# Designing a minibinder for a Burkholderiales host attachment protein

This site on a host attachment protein from Burkholderiales poses a mixed chemical problem. A strand edge offers backbone hydrogen bonds, while the surrounding strands, loop and helix intersperse nonpolar side chains with charges of both signs. A binder must fit this surface while compensating for the water it displaces from polar groups.

Target sequence: MNTQWIVVANAASARIFRRESAKAPLAPVAAFTREESRLHASALGTDRPGSQAADNSQGLTHFEPRSDLHRKEHQRFAKEIARQLDEGLKAGAFGTLTVFASDPFMGELKAELSEAVSQRLKAAHNTDLTHVGIAELERRICDAQSAAL

Starting binder, 92 residues: SSKKVYTINFDDDDEENDFDYETIVEIGDEFILKAFGQTAIARVEKVEEDEEEDEITFYLKEVDGDEKIRVRLERRPDGDLGLYMFFPNDLQ

Computed backbone of the complex, before any changes:
């Protein structure tokens, strides 16, 4: 199988593309995003006191790290991407994998990859390309693949 | 009769999406999907719920085409939704 999958990700969004050969155009495979719940204050409207207990604890409860919650969210997002990659590999959908991801999310993603998927990883670039449009993305991917020779 | 239409935008995190995890989606409802710089309309053919993973998968067929699309919702512990879209039939 010469089909390549390319992952473009950060901790909040990801896209997977496929390419049948180095000269073929990118085709979409999957998109991932996170959406803040539409459970807005109006939906929960009359709940008033809640967070006030945290104010009275001299900040000890404030020191429960928000970074720990964000790390768990990043790990869960990375797990979903890794699950899609594993499903694709088991289905025979690709032979090689290239990843462009922000640092430190690249580390999170690699930690979640199955051994089988990890063995297909040909290149890992610590570059966040999630905001790059498709035409420029094709150029950036092409340039990165040429440099790897 | 009275089908529902839901919009999901994968290209712009700031654009509002039309439902939450408690929204009841039925066979025959439609999704307007904005992704990869394109917009597609797809109709729900099957709904599959995974209570252990707190996920719902919608199996969609493009209204004016042959594409099959899966959309998955994941409920996160903090109340946010994970939204995922897949093109499994294009992988041949």
């Amino acid at each position: 199988m010469n089909t390549q999958w390319i992952v473009v990700a950060n901790a909040a969004s990801a896209r997977i593309f496929r390419r049948e050969s180095a000269k073929a155009p990118l085709a979409p495979v999957a998109a991932f995003t996170r959406e803040e719940s539409r459970l807005h204050a109006s939906a929960l409207g009359t709940d008033r006191p809640g967070s006030q207990a945290a104010d009275n604890s001299q900040g000890l409860t404030h020191f429960e790290p928000r970074s720990d919650l964000h790390r768990k969210e990043h790990q869960r997002f990375a797990k979903e991407i890794a699950r899609q990659l594993d499903e694709g590999l088991k289905a025979g959908a690709f032979g090689t994998l290239t990843v462009f991801a922000s640092d430190p999310f690249m580390g999170e993603l690699k930690a979640e990859l199955s051994e089988a998927v990890s063995q297909r990883l040909k290149a890992a670039h610590n570059t966040d390309l999630t905001h790059v449009g498709i035409a420029e993305l094709e150029r950036r991917i092409c340039d990165a693949q040429s440099a790897a020779l | 009769s009275s089908k529902k239409v839901y919009t999901i935008n994968f290209d712009d995190d700031d654009e509002e999406n039309d439902f939450d995890y408690e929204t009841i989606v039925e066979i025959g409802d439609e999704f307007i999907l904005k992704a990869f710089g394109q917009t597609a309309i797809a109709r729900v053919e099957k709904v599959e719920e995974d209570e252990e993973e707190d996920e719902i998968t919608f199996y969609l067929k493009e209204v004016d085409g042959d594409e099959k699309i899966r959309v998955r919702l994941e409920r996160r512990p903090d109340g946010d939704l994970g939204l995922y879209m897949f093109f499994p039939n294009d992988l041949q």

All structures and binding outcomes here are computed rather than measured. Each step edits the incumbent, the best design so far. Target residues are labelled as such; all others belong to the binder.

## The loops and the pairing strand

Step 1. What does p.Pro77Glu do at a loop proline with no steady target contact?

Result: The edit is predicted to be tolerated, with no clear change, so the incumbent stays. Glu77 also lacks a steady partner, which may explain the indifference.

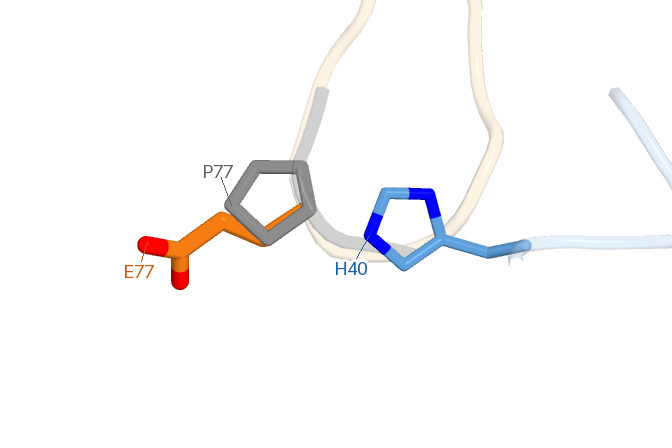
The p.Pro77Glu edit near target His40, with the old side chain gray, the new one orange and the target blue. These views use one predicted model apiece and draw its polar contacts as dashes; the text counts only contacts that most of the models share.

Step 2. Loop residue Asn17 hydrogen-bonds to target Glu35, and loop residue Phe36 rests against target Arg15, Phe17, Pro28, Ala30 and Ala31. How do p.Asn17Trp and p.Phe36Met fare together?

Result: The pair is predicted to be strongly damaging and is dropped. The binder can no longer be placed reliably. Losing a broad aromatic contact or crowding a polar site could be responsible, but the effects cannot be separated.

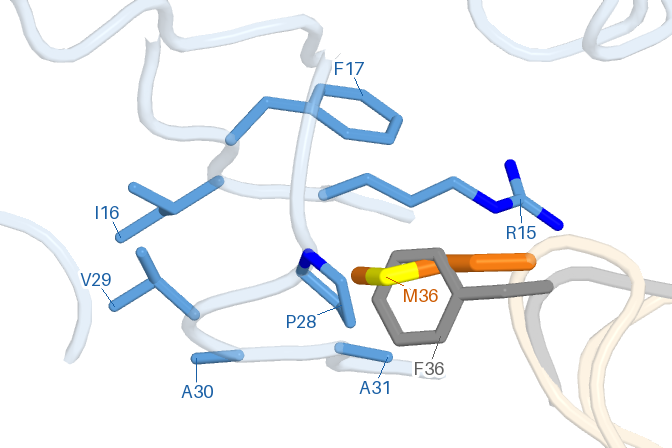
The p.Phe36Met edit with target Arg15, Phe17, Pro28, Ala30 and Ala31.

Step 3. Tyr84 lies on strand 6, which pairs with the target's strand edge, and touches target Phe32 and Glu80. What follows when p.Tyr84Phe removes its hydroxyl?

Result: Removal is predicted to be tolerated, and the incumbent stands. Phe84 keeps both contacts and adds target Phe77, suggesting that the ring suffices.

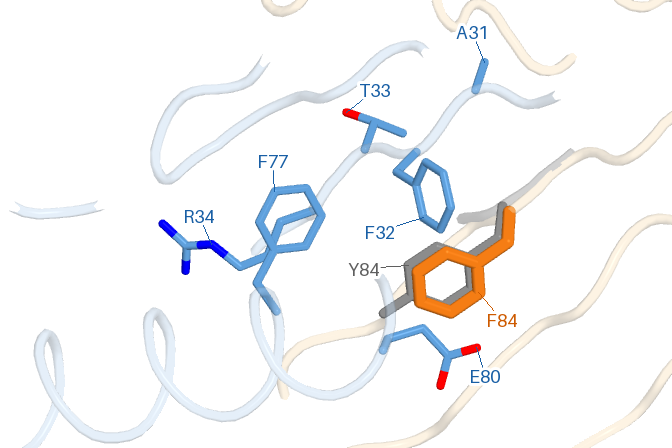
The p.Tyr84Phe edit with target Phe32, Phe77 and Glu80.

Step 4. Loop residue Phe10 covers target Ala31 and Thr33. On strand 6, Asp80 lies against like-charged target Glu36 and hydrogen-bonds to the backbone of target Ser37. What comes of p.Phe10Asn with p.Asp80Asn?

Result: Together they are predicted to be damaging, and neither is kept. No dependable binding arrangement emerges. Lost nonpolar packing at position 10 is plausible, although neither edit is isolated.

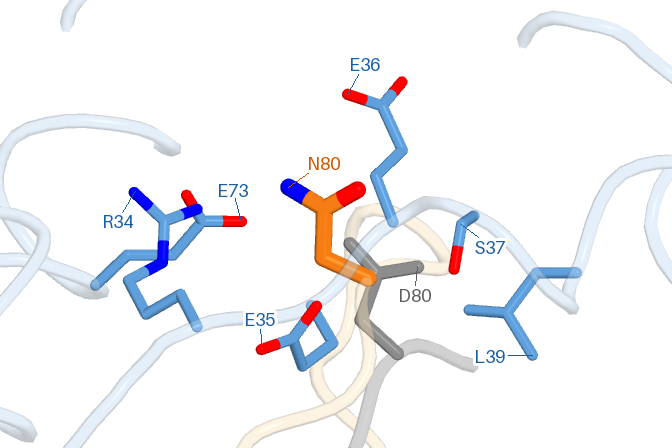
The p.Asp80Asn edit with target Arg34, Glu36 and Ser37.

Step 5. Does p.Phe19Met matter at a loop position with no consistent target contact?

Result: Methionine is predicted to be tolerated but is not adopted. It likewise finds no partner, so this position probably contributes little directly.

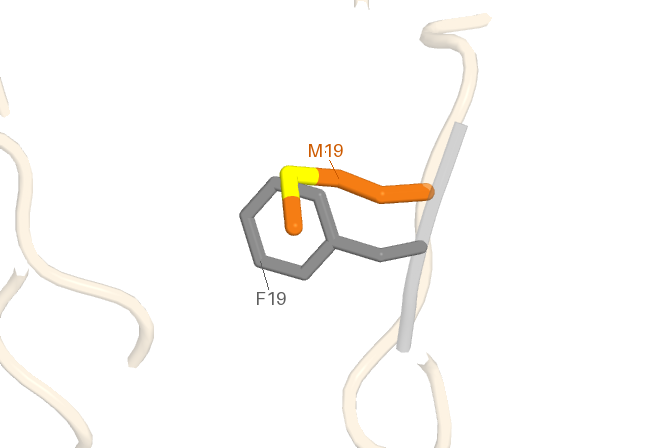
The p.Phe19Met edit, with no target residue close enough to draw.

## The helix face and the flanking loops

Step 6. Binder Arg76, on strand 5, presses against target Arg34, another positive residue. What is the effect of p.Arg76Tyr?

Result: The edit is predicted to be strongly advantageous and enters the incumbent. Tyr76 nestles against target Arg34, Glu73 and Arg76, while binder Asp78 gains packing with target Glu73. A neutral ring probably relieves repulsion and offers these long side chains a flat surface.

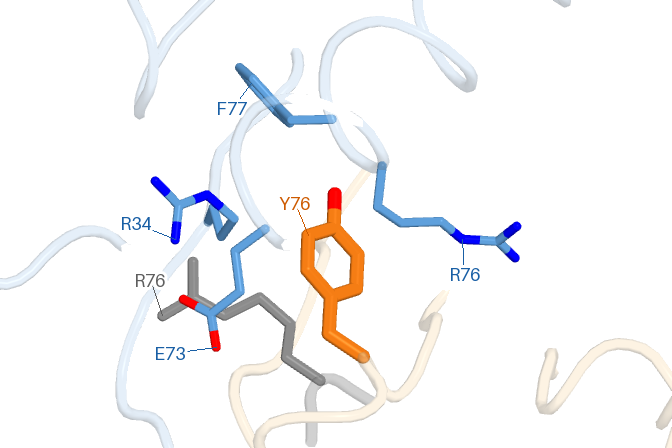
The p.Arg76Tyr edit with target Arg34, Glu73, Arg76 and Phe77.

Step 7. What happens when p.Phe10Leu replaces the ring lying on target Ala31 and Thr33?

Result: Leucine is predicted to be strongly damaging, so Phe10 stays. Leu10 touches the same residues, but the binder shifts. The contacts alone do not explain the loss; the ring's size and flatness may help seat the binder.

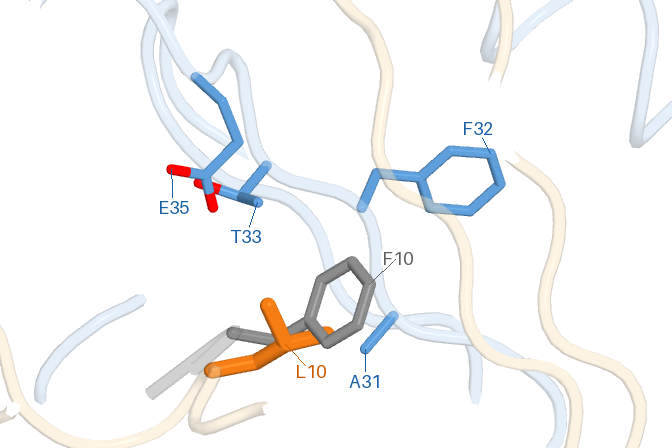
The p.Phe10Leu edit with target Ala31 and Thr33.

Step 8. Asn17 hydrogen-bonds to target Glu35. How does p.Asn17Asp, which turns the amide into an acid, fare?

Result: The change is predicted to be tolerated, leaving the incumbent in place. Asp17 loses the bond and sits near like-charged target Glu35, suggesting that this hydrogen bond matters little.

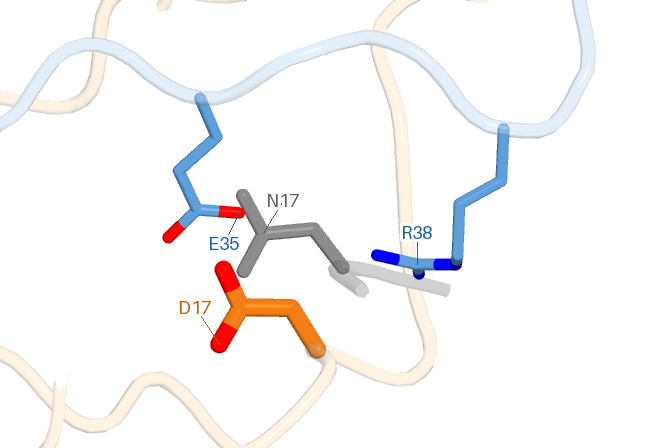
The p.Asn17Asp edit with target Glu35 and Arg38.

Step 9. Asp90, in the terminal loop, only grazes target Arg18 and Val29. What does p.Asp90Ala do?

Result: Alanine is predicted to be advantageous and is carried forward. It settles against target Val29, although binder Phe86 loses contact with target Phe32 and Gln84. A methyl group likely suits valine better than a carboxylate, which is costly to strip of water.

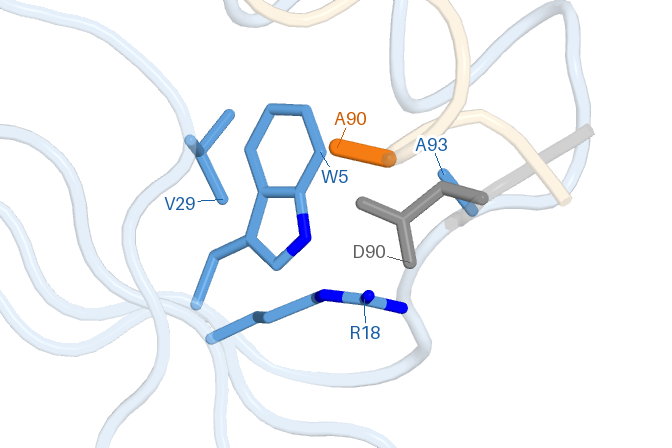
The p.Asp90Ala edit with target Trp5, Arg18, Val29 and Ala93.

Step 10. Pro77 now brushes target Arg76. How does p.Pro77Glu behave in this setting?

Result: Again it is predicted to be tolerated and is not kept. Glu77 forms a salt bridge with target Lys72, and the backbone of binder Gly79 hydrogen-bonds to target Ser37. Competition from water may leave these bonds little net value.

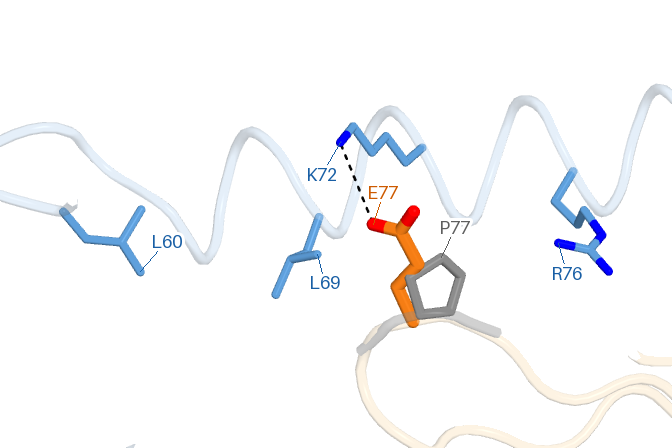
The p.Pro77Glu edit with target Lys72 and Arg76.

Step 11. Tyr76 contacts target Arg34, Glu73 and Arg76, and now hydrogen-bonds to the backbone of target Phe77. What follows from p.Tyr76Asn?

Result: This edit is predicted to be damaging, and tyrosine remains. Asn76 touches and hydrogen-bonds to target Arg76 alone. Since both side chains are neutral, tyrosine's reach and packing probably matter beyond charge removal.

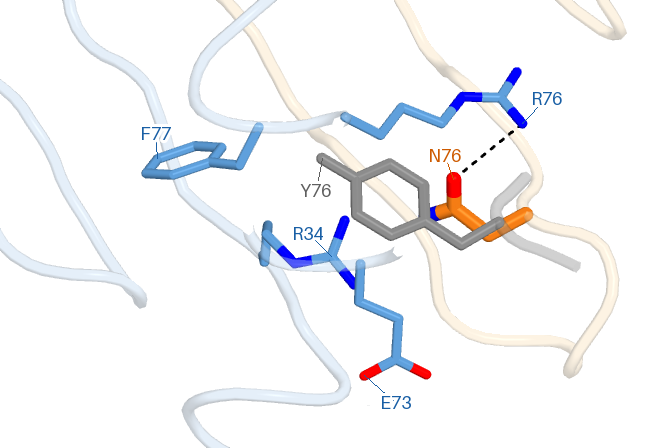
The p.Tyr76Asn edit with target Arg34, Glu73, Arg76 and Phe77.

## The strand edge and its charged end

Step 12. Phe19 still has no steady partner. Asp80 now forms a salt bridge with target Arg34, touches target Glu35 and Glu36, and lies near like-charged target Glu73. What do p.Phe19Val and p.Asp80Ser do together?

Result: The combination is predicted to be advantageous, and both edits join the incumbent. Ser80 hydrogen-bonds to target Arg34 and touches target Glu36, Val19 makes no steady contact, and binder Phe86 regains target Gln84. Less repulsion among acids is a plausible reason, but neither edit can be credited alone.

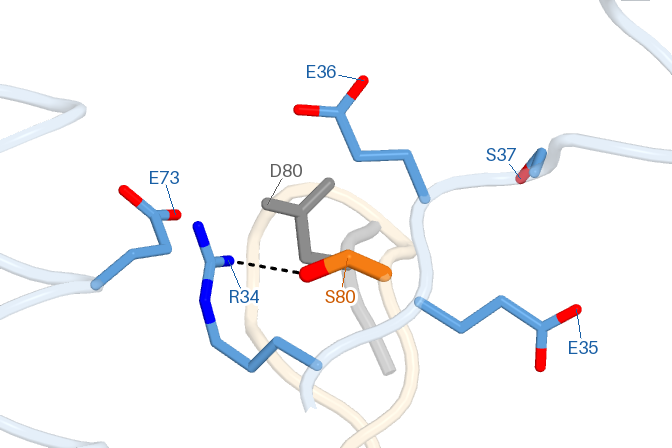
The p.Asp80Ser edit with target Arg34, Glu35, Glu36 and Glu73.

Step 13. Asn17 bonds to target Glu35, while Tyr76 sits among target Arg34, Glu73, Arg76 and Phe77. What happens with p.Asn17Glu and p.Tyr76Arg?

Result: The pair is predicted to be strongly damaging and is discarded. Glu17 only skims target His40. Binder Arg76 touches target Arg34 and Glu73 and bonds to the former's backbone, bringing positive charges together again. The binder shifts, gaining contacts with target Arg38 and Leu39 but losing Leu81's backbone bond to target Glu35. Step 6 points to arginine as a likely cause, though Glu17 may contribute.

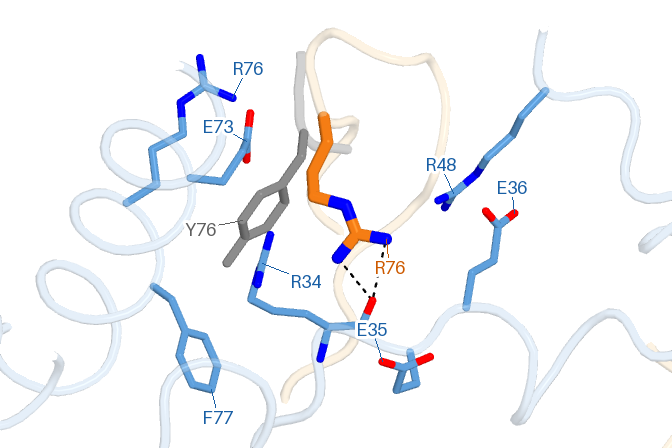
The p.Tyr76Arg edit with target Arg34, Glu73, Arg76 and Phe77.

Step 14. On strand 6, Leu83 meets target Thr33 through backbone pairing and packing, and Tyr84 touches target Phe32, Phe77 and Glu80. How do p.Leu83Ile and p.Tyr84Phe fare?

Result: They are predicted to be tolerated, without displacing the incumbent. Ile83 keeps its contacts and adds target Glu35, while Phe84 retains only target Phe32. Preserved strand pairing and a preserved ring may be enough.

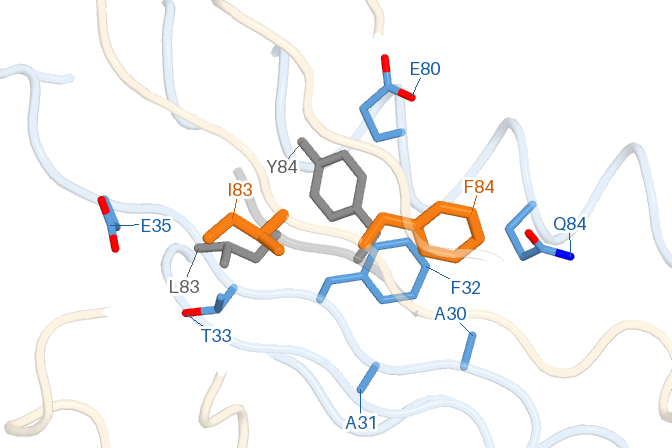
The p.Leu83Ile and p.Tyr84Phe edits with target Phe32, Thr33, Glu35 and Glu80.

Step 15. Leu81, also on strand 6, pairs backbone to backbone with target Glu35. What does p.Leu81Arg bring?

Result: Arginine is predicted to be damaging, so leucine stays. Arg81 keeps the backbone bond and adds packing and a salt bridge with target Glu35, but approaches target Arg38. Repulsion and the cost of shedding water may outweigh the new bridge.

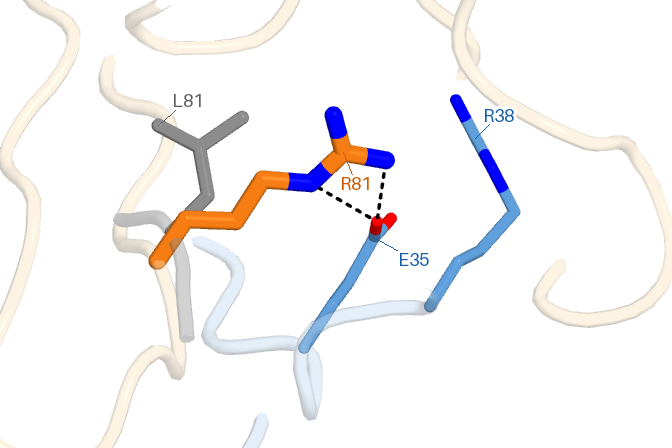
The p.Leu81Arg edit with target Glu35 and Arg38.

## The whole interface

The best design carries p.Phe19Val, p.Arg76Tyr, p.Asp80Ser and p.Asp90Ala. Together these are predicted to be strongly advantageous over the start, with a confidently modelled interface.

Final sequence: SSKKVYTINFDDDDEENDVDYETIVEIGDEFILKAFGQTAIARVEKVEEDEEEDEITFYLKEVDGDEKIRVRLERYPDGSLGLYMFFPNALQ

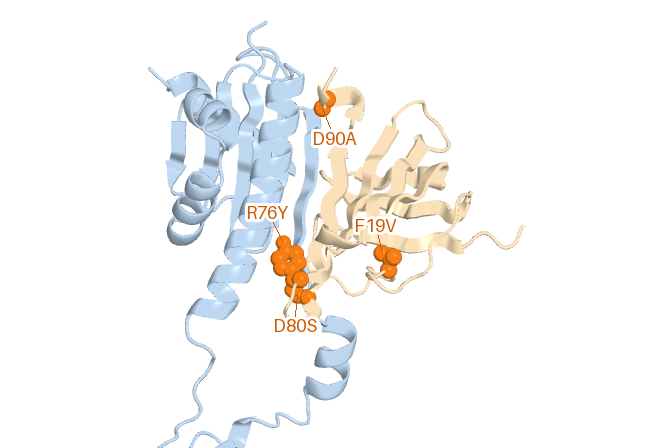
The final complex, with the target pale blue, the binder pale orange and side chains that differ from the start as orange spheres.

The predictions favor a binder whose Leu81, Leu83, Met85 and Phe87 pair through their backbones with target Glu35, Thr33, Ala31 and Val29. Aromatic rings surround this pairing: Tyr76 between the target's strand and helix, Phe10 over target Ala31 and Thr33, and tyrosine or phenylalanine at 84. Phe36 also packs broadly, though it is never edited alone. Glu55, Arg72 and Glu74 supply salt bridges to the target helix, of untested importance.

Small, uncharged side chains are favored at the margins: alanine at 90 and, less certainly, serine at 80. The predictions discourage arginine at 76 or 81, close to the target's own arginines, and smaller replacements for the rings at 10 and 76. An added salt bridge alone does not ensure better predicted binding.